# Editing a minibinder against a YlxR family protein

The target is a YlxR family protein from Bacillota: MKHIPQRMCVACRKMYPQNELIRLVRDNKTGEIKFDCDKKLFGRGAYICKNIDCIRNAEKKRGIERHFKCAVPKELYKAAEELI

The starting binder is: GGFLKMKVLEVLVAPGPQPDKPVVMAVRVLVDGVELAFEVEVPPDGEIYIYALGKENLEEAERVLKEHEKQLIEFFRKVYEEWKRKNQ

Here is the predicted structure of the unmutated complex.
Amino acid sequence: MKHIPQRMCVACRKMYPQNELIRLVRDNKTGEIKFDCDKKLFGRGAYICKNIDCIRNAEKKRGIERHFKCAVPKELYKAAEELI
Amino acid sequence: GGFLKMKVLEVLVAPGPQPDKPVVMAVRVLVDGVELAFEVEVPPDGEIYIYALGKENLEEAERVLKEHEKQLIEFFRKVYEEWKRKNQ
Repeated sequence: MKHIPQRMCVACRKMYPQNELIRLVRDNKTGEIKFDCDKKLFGRGAYICKNIDCIRNAEKKRGIERHFKCAVPKELYKAAEELI
Repeated sequence: GGFLKMKVLEVLVAPGPQPDKPVVMAVRVLVDGVELAFEVEVPPDGEIYIYALGKENLEEAERVLKEHEKQLIEFFRKVYEEWKRKNQ
């Protein structure tokens, strides 16, 4: 059976197959955080479960900010909600 | 066939939050003069899994991975071991 990568959700901190998670990547040059729906962008990934509770908990606990160690606009969390 | 000439250009590491979780590296590599990118996952058992990354040269990274997987595994194991030594 082929290996399926497991990654941790920044909100619930449980491990899931990567294809069940939203992936975000911070561009090292611009500092922009982008959604990586195709799982191809170069960079350190942050992952969130594709459900509203995890996205809202990540916002409440500043999970993306803590992962990337940078400010994150509230619009990013809203955009994540719209992807599910 | 043949041996690839490879040089590491950039390594970004996301170590697991606990020692029983995989270490994940994003590695930018110059391969025979072409800049390619890979995601390299190393679980605690020491197995190495490699996935092509990048937009600009993704097809070439996939081809190199498919045709030279064993050489890439050996190369990225050395990259991982060097990172691990520096971070002990």

All structures and effects on binding described here are computed predictions, not measurements.

## Step 1: R28K

What happens when Arg28, in the binder's second strand, becomes lysine?

Result: Predicted binding is essentially unchanged. Both long, positive side chains rest against target Phe42. The starting design remains the parent, the best design so far, on which each step builds.

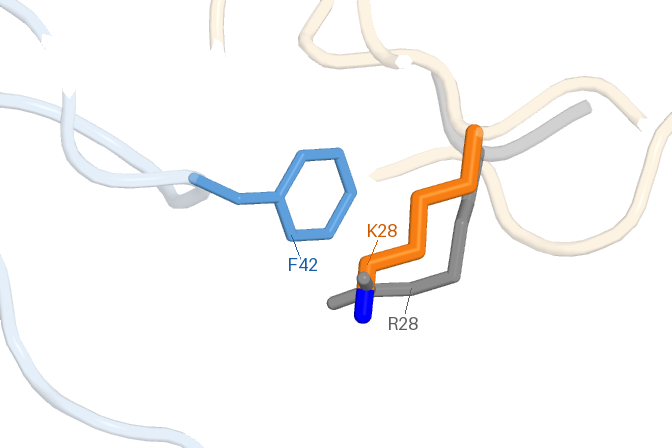
R28K beside target Phe42, with the old side chain gray, the new one orange and the target blue. These views use one predicted model apiece and draw its polar contacts as dashes; the text counts only contacts that most of the models share.

## Step 2: E10N/R28E/E39D

How does the binder fare with a polar edit in each of its first three strands?

Result: Predicted binding is greatly reduced, and no reliable complex emerges. In the parent, Glu10 hydrogen-bonds to target Asn28, Glu10 and Arg28 touch target Phe42, and Glu39 forms salt bridges with target Arg7 and Arg23. The shorter aspartate may not reach both arginines, though the other edits could also matter.

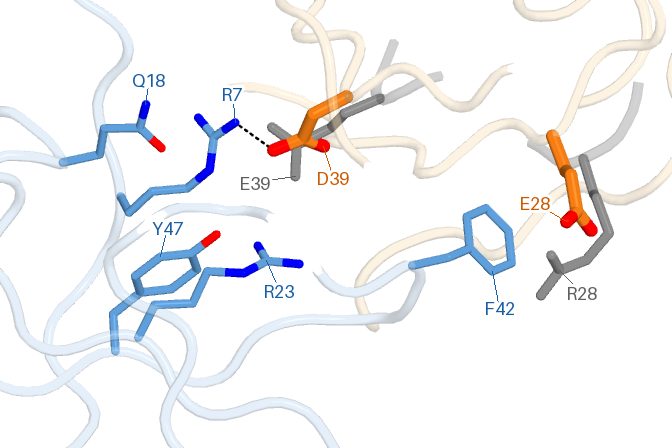
E39D and R28E with target Arg7, Arg23 and Phe42.

## Step 3: V13Q/R28Y/E39W

What follows from a glutamine in the first strand and aromatic rings in the second and third?

Result: This is a much poorer predicted binder, with an uncertain placement. Binder Val13 only grazes target Arg44, so the likelier cost is bulky, neutral tryptophan replacing Glu39 and its salt bridges. The tyrosine's share is unknown.

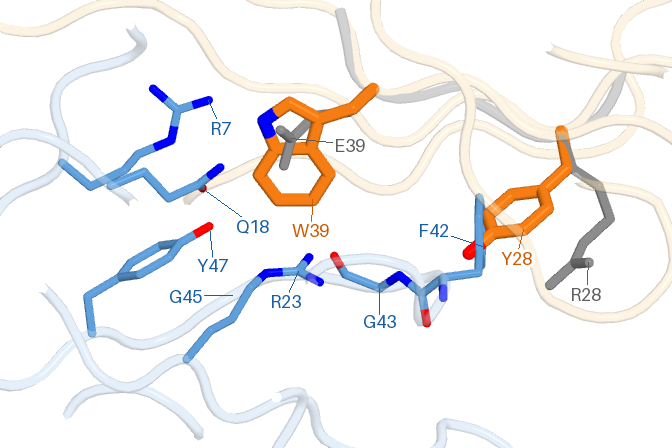
E39W and R28Y laid onto the parent's pose, near target Arg7, Arg23 and Phe42.

## Step 4: L12V/A26G/E39Q

What if the binder's strand residues Leu12 and Ala26 shrink while Glu39 becomes an amide?

Result: The edits are predicted to destabilize the complex severely, leaving no dependable arrangement. The parent's Leu12 and Ala26 both lie against target Phe42 and Gly43. Trimming them may loosen that fit, while glutamine lacks the charge that pairs Glu39 with the target's arginines.

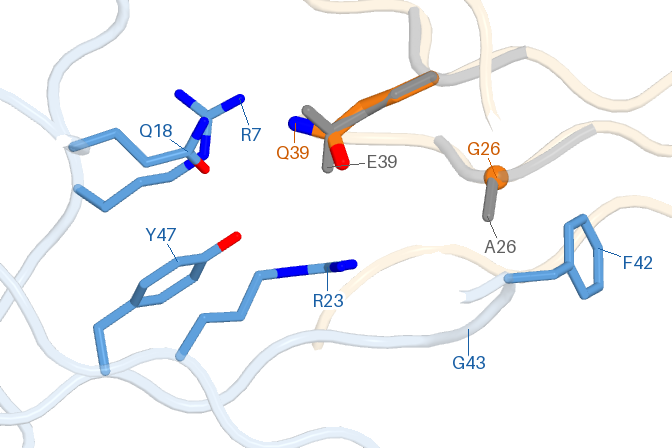
E39Q and A26G laid onto the parent's pose, with target Arg7, Arg23, Phe42 and Gly43.

## Step 5: E41R/L53K/E62W

How do positive charges in the third strand and a loop, plus a tryptophan in the helix, affect the design?

Result: Predicted binding falls sharply, and the binder cannot be placed reliably. In the parent, Glu41 hydrogen-bonds to target His3 and pairs with target Arg7, Leu53 touches target Lys40 and Phe42, and Glu62 just reaches that lysine. The new positive charges plausibly repel this basic surface, but no edit is isolated.

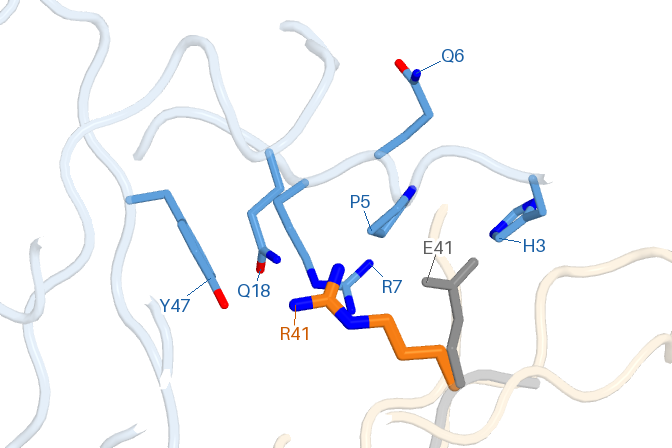
E41R laid onto the parent's pose, near target His3, Pro5 and Arg7.

## Step 6: L53H

What does histidine do in place of Leu53, in the loop after the binder's fourth strand?

Result: Predicted binding is improved. Leu53 offers only nonpolar contact with target Lys40 and Phe42. His53 stays against Lys40 and hydrogen-bonds to the backbone of target Lys39 and Leu41. These bonds probably outweigh the lost contacts, one with Phe42 and one between binder Glu41 and target Pro5. L53H is carried forward into the parent.

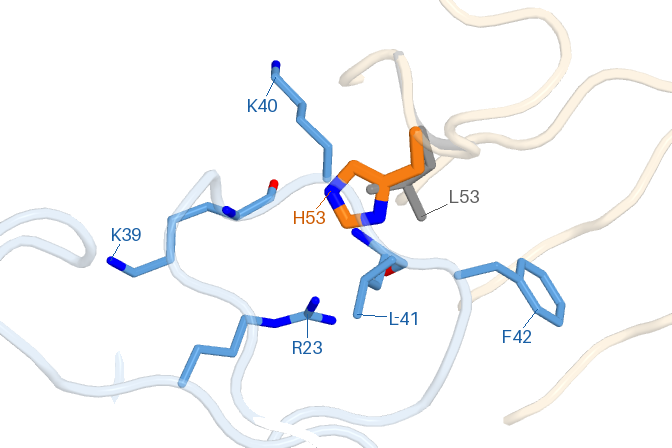
L53H with target Lys39, Lys40, Leu41 and Phe42.

## Step 7: R28Q

What is the effect of neutral glutamine at the binder's strand position 28?

Result: Predicted binding stays about level. Gln28 meets target Phe42 as arginine does, suggesting that this contact needs no positive charge. The parent keeps Arg28.

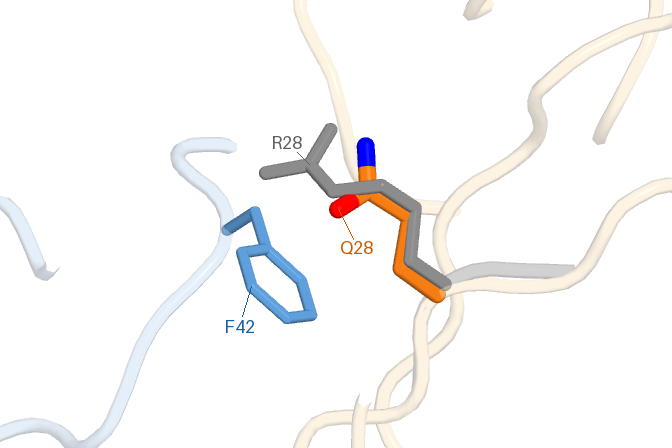
R28Q beside target Phe42.

## Step 8: R28K

How does lysine at position 28 behave now that the binder carries His53?

Result: There is no appreciable change in predicted binding. Lysine preserves the contact with target Phe42, probably through its hydrocarbon stem, and the edit is not kept.

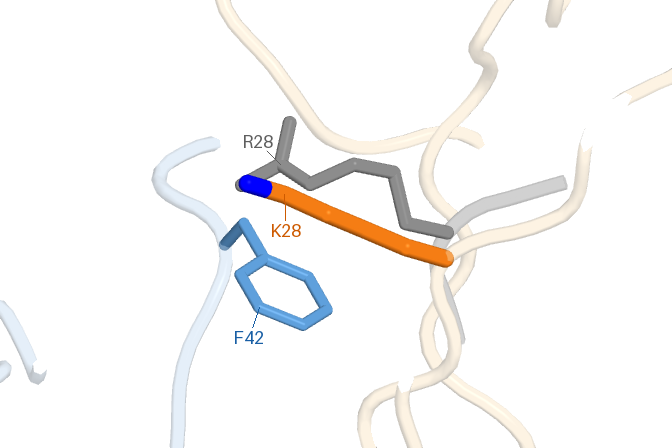
R28K next to target Phe42.

## Step 9: E10V/L12E/L58F

What happens when the first strand's glutamate shifts from position 10 to 12 and the helix gains a phenylalanine?

Result: The variant is a far poorer predicted binder. Binder Val10 still touches target Phe42, Glu12 takes over the hydrogen bond to target Asn28 and adds one to the backbone of target Arg44, and Phe58 stays against target Lys40. Elsewhere, binder Lys21 and Glu41 lose their packing with target Met8 and His3, respectively. A charge replacing leucine beside Phe42 may be costly, but the contacts do not clearly explain so large a drop.

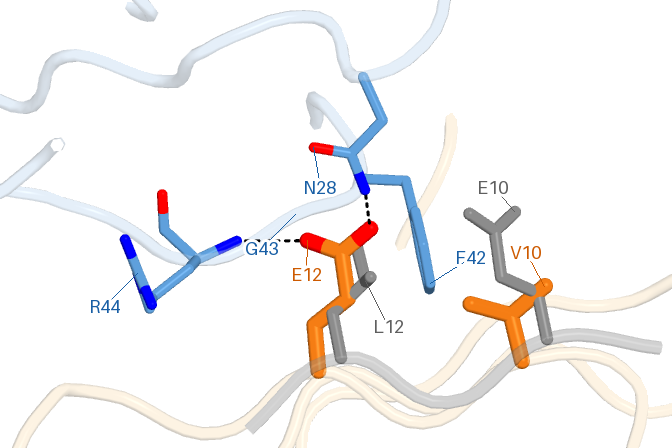
L12E and E10V with target Asn28, Phe42 and Arg44.

## Step 10: V34K

What if Val34, in the binder's third strand, becomes lysine?

Result: Predicted binding is much the same. Neither side chain makes a lasting contact with the target, which probably explains the tolerance. The parent keeps valine.

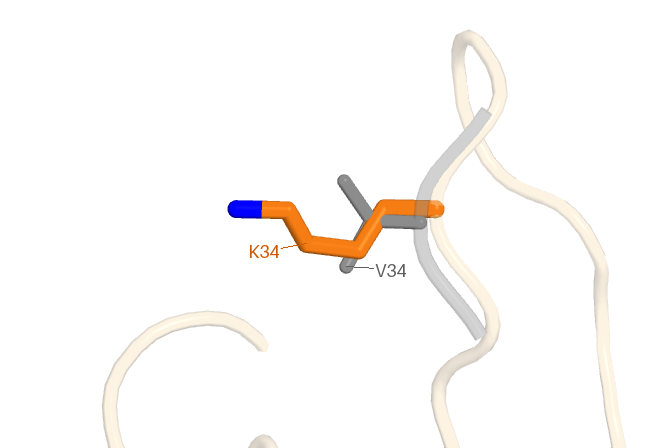
V34K, with no target residue near enough to be drawn.

## Step 11: E10Y/E39K/A52M

How do tyrosine, lysine and methionine fare in the first, third and fourth strands?

Result: They are predicted to destabilize the complex strongly, and its geometry becomes uncertain. Binder Lys39 puts a positive charge where glutamate pairs with target Arg7 and Arg23, so repulsion is likely. Replacing binder Glu10, the partner of target Asn28, or enlarging Ala52 near target Lys40 may add to the cost.

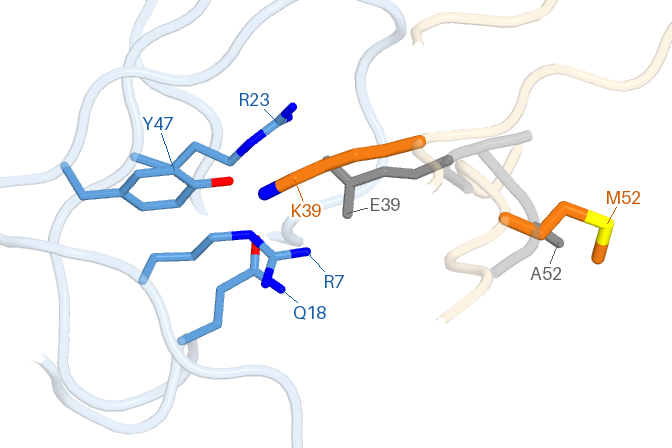
E39K and A52M laid onto the parent's pose, with target Arg7 and Arg23.

## Step 12: Y49T

What comes of exchanging Tyr49, in the binder's fourth strand, for threonine?

Result: Predicted binding is greatly reduced. Tyrosine leans on target His3, whereas threonine has no steady partner. Binder Glu41 also loses its hold on His3, though it gains packing with target Arg7, and binder His53 loses its bond to target Lys39. The ring seems to support a network beyond its own contact.

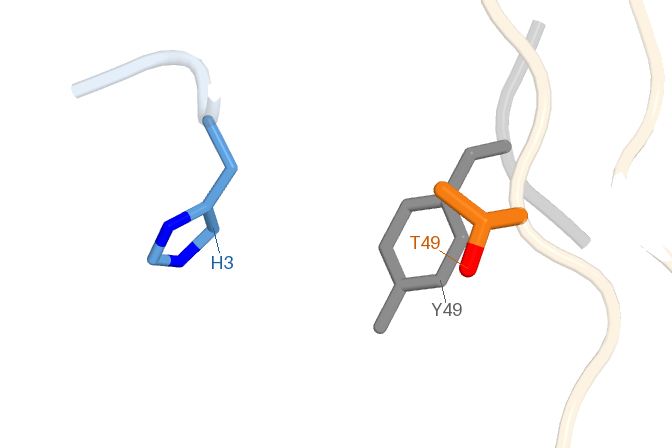
Y49T beside target His3.

## Step 13: V31I/A37G/R85K

What is the outcome of isoleucine in the second strand, glycine in the third and lysine in the helix?

Result: This is a better predicted binder. Binder positions 31 and 85 have no stable target contact before or after, and Gly37 only brushes target Phe42, which Ala37 rests against. Binder His53 now settles against target Leu41 and Phe42, and binder Pro22 against target Met15, while binder Glu10 and Leu12 ease away from Phe42. Removing a methyl group may let the interface resettle, but no single edit can be credited. All three join the parent.

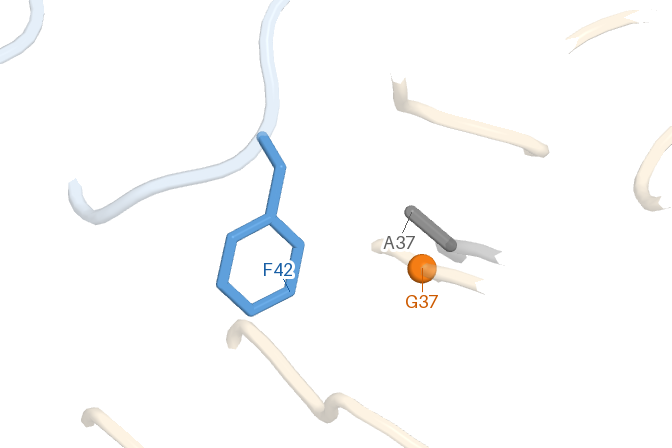
A37G beside target Phe42.

## Step 14: A26V/R28K/H53A

What happens with valine and lysine in the second strand and alanine at loop position 53?

Result: Predicted binding drops steeply, with no trustworthy placement. Alanine cannot reproduce the bonds from binder His53 to the target backbone, and Val26 may crowd target Phe42 and Gly43. R28K, neutral alone in earlier parents, is the least likely cause.

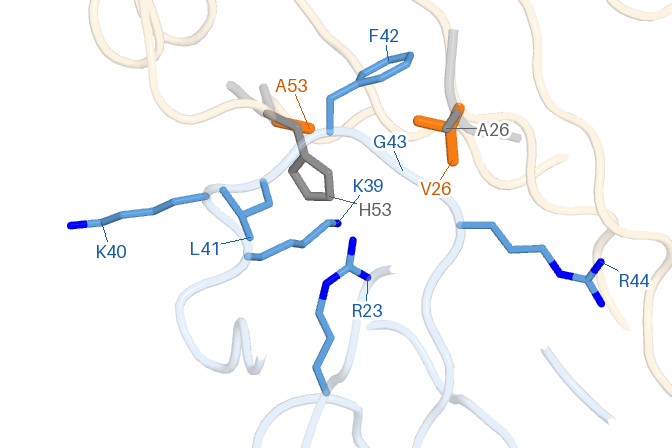
H53A and A26V with target Lys39, Leu41, Phe42 and Gly43.

## Step 15: L12A

How does the binder respond when Leu12, in its first strand, is shortened to alanine?

Result: It becomes a much poorer predicted binder. In this parent, Leu12 only skims target Asn28, Phe42 and Arg44, and alanine skims just the last. Binder His53 loses contact with Phe42 as binder Glu10 regains it. Leucine may help position its neighbors, since its own light contacts do not explain the loss.

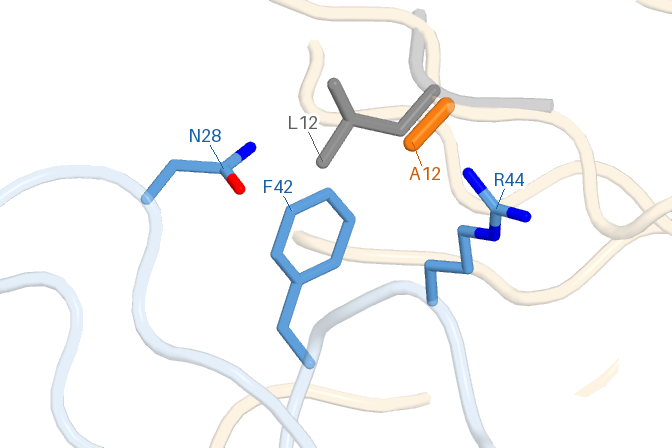
L12A with target Asn28, Phe42 and Arg44.

## Step 16: P22N

What if Pro22, in the loop before the binder's second strand, becomes asparagine?

Result: Predicted binding is reduced. Asn22 loses proline's contact with target Met15, and binder Lys21 leaves target Met8 and Met15, although binder Pro19 picks up Met8. Proline's rigid, nonpolar ring probably holds this loop against the methionines.

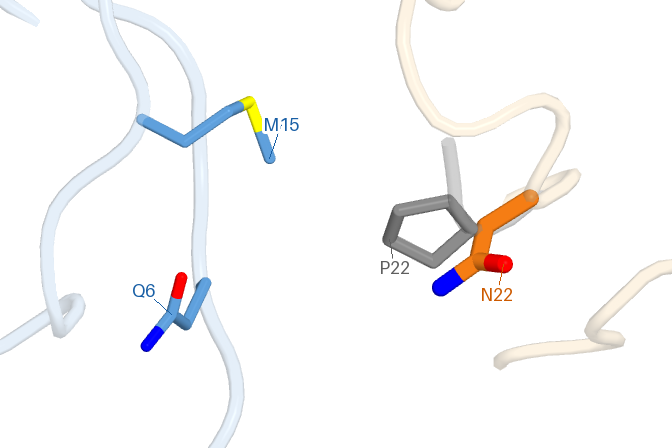
P22N with target Gln6 and Met15.

## Step 17: V13D/P15E/R28F

What do acidic residues in the first strand and the following loop do alongside phenylalanine at position 28?

Result: Together they are predicted to destabilize the complex. Binder Asp13 gains a backbone hydrogen bond with target Arg44, and Phe28 keeps contact with target Phe42. However, Glu15 gives up proline's fit against Arg44 and only grazes target Arg7, Met8 and Tyr47. Losing that proline is one possible cause.

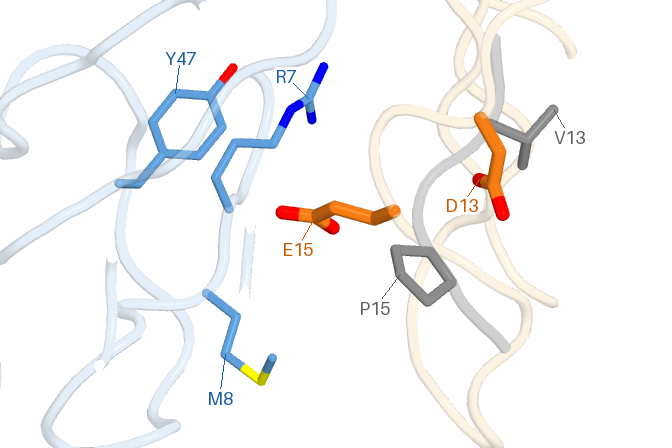
P15E and V13D with target Arg7, Met8 and Tyr47, the parent laid onto the new pose.

## Step 18: H53V

How does valine compare with histidine at the binder's loop position 53?

Result: Valine gives a poorer predicted binder. It touches target Phe42 but loses histidine's packing with target Lys40 and Leu41 and its bonds to the target backbone. Leucine also trails histidine here, suggesting that hydrogen bonding adds something nonpolar contact cannot.

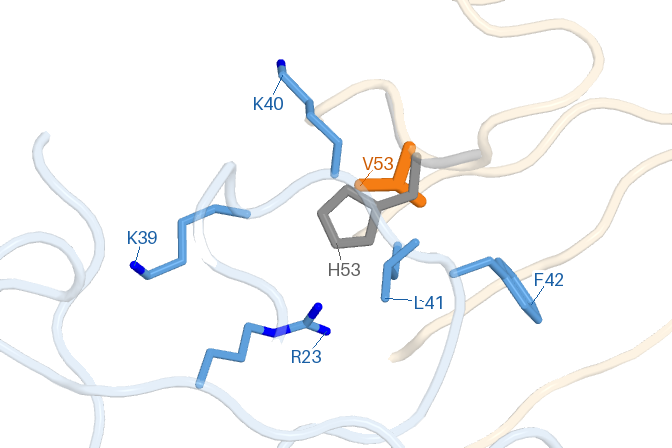
H53V with target Lys39, Lys40, Leu41 and Phe42.

## Step 19: E10I/P15D/V27F

What follows from hydrophobic edits in the first two strands and an aspartate in the loop between them?

Result: Predicted binding is greatly reduced. Binder Ile10 and Leu12 gain contact with target Phe42, which position 27 still hardly reaches, and binder Ala14 bonds to the backbone of target Gly45. Asp15 meets target Arg7 rather than Arg44. Meanwhile, binder Glu39 loses its salt bridge to target Arg23, and binder Pro22 and Ala26 lose target Met15 and Gly43, respectively. The new contacts apparently cannot repay these losses.

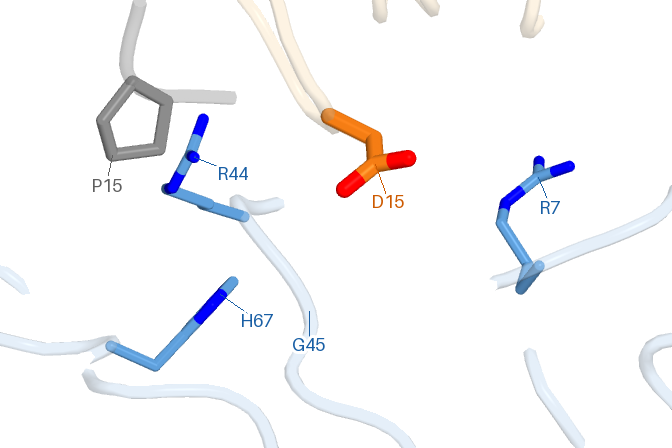
P15D with target Arg7, Arg44 and Gly45, the parent laid onto the new pose.

## The design with V31I/A37G/L53H/R85K

The best design overall comes from step 13. It is a far better predicted binder than the starting design, and its interface is modelled with confidence.

Its sequence is: GGFLKMKVLEVLVAPGPQPDKPVVMAVRVLIDGVELGFEVEVPPDGEIYIYAHGKENLEEAERVLKEHEKQLIEFFRKVYEEWKKKNQ

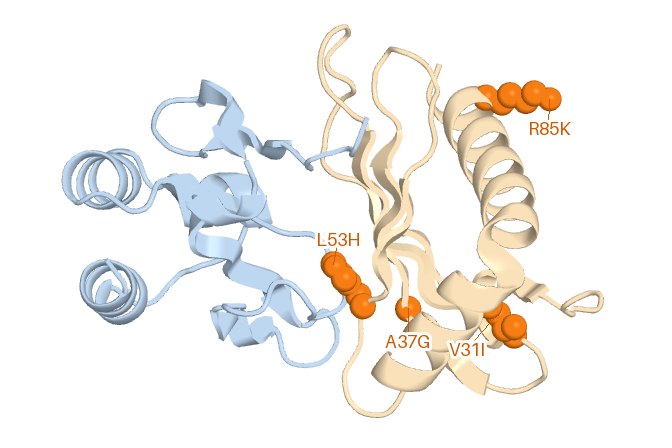
The whole final complex, with the target pale blue, the binder pale orange and the side chains that differ from the start as orange spheres.

## What this target wants from a binder

The predictions favor glutamates facing the target's basic residues: binder Glu39 with target Arg7 and Arg23, Glu41 with target Arg7 and His3, and Glu62 with target Lys40. Every variant replacing one fares badly, though always alongside other edits. Single edits support tyrosine at binder position 49 against target His3, histidine at 53 bonding to the target backbone, proline at 22 against target Met15, and leucine at 12 despite its light contacts.

Around target Phe42, the best predicted binder has small residues at 26 and 37, and it keeps Pro15 against target Arg44, though these preferences rest on combined edits. Binder position 28 accepts arginine, lysine or glutamine, and position 34 tolerates lysine. The predictions argue against positive charges facing the target's arginines, shortening binder Leu12 or Tyr49, and purely nonpolar side chains at 53.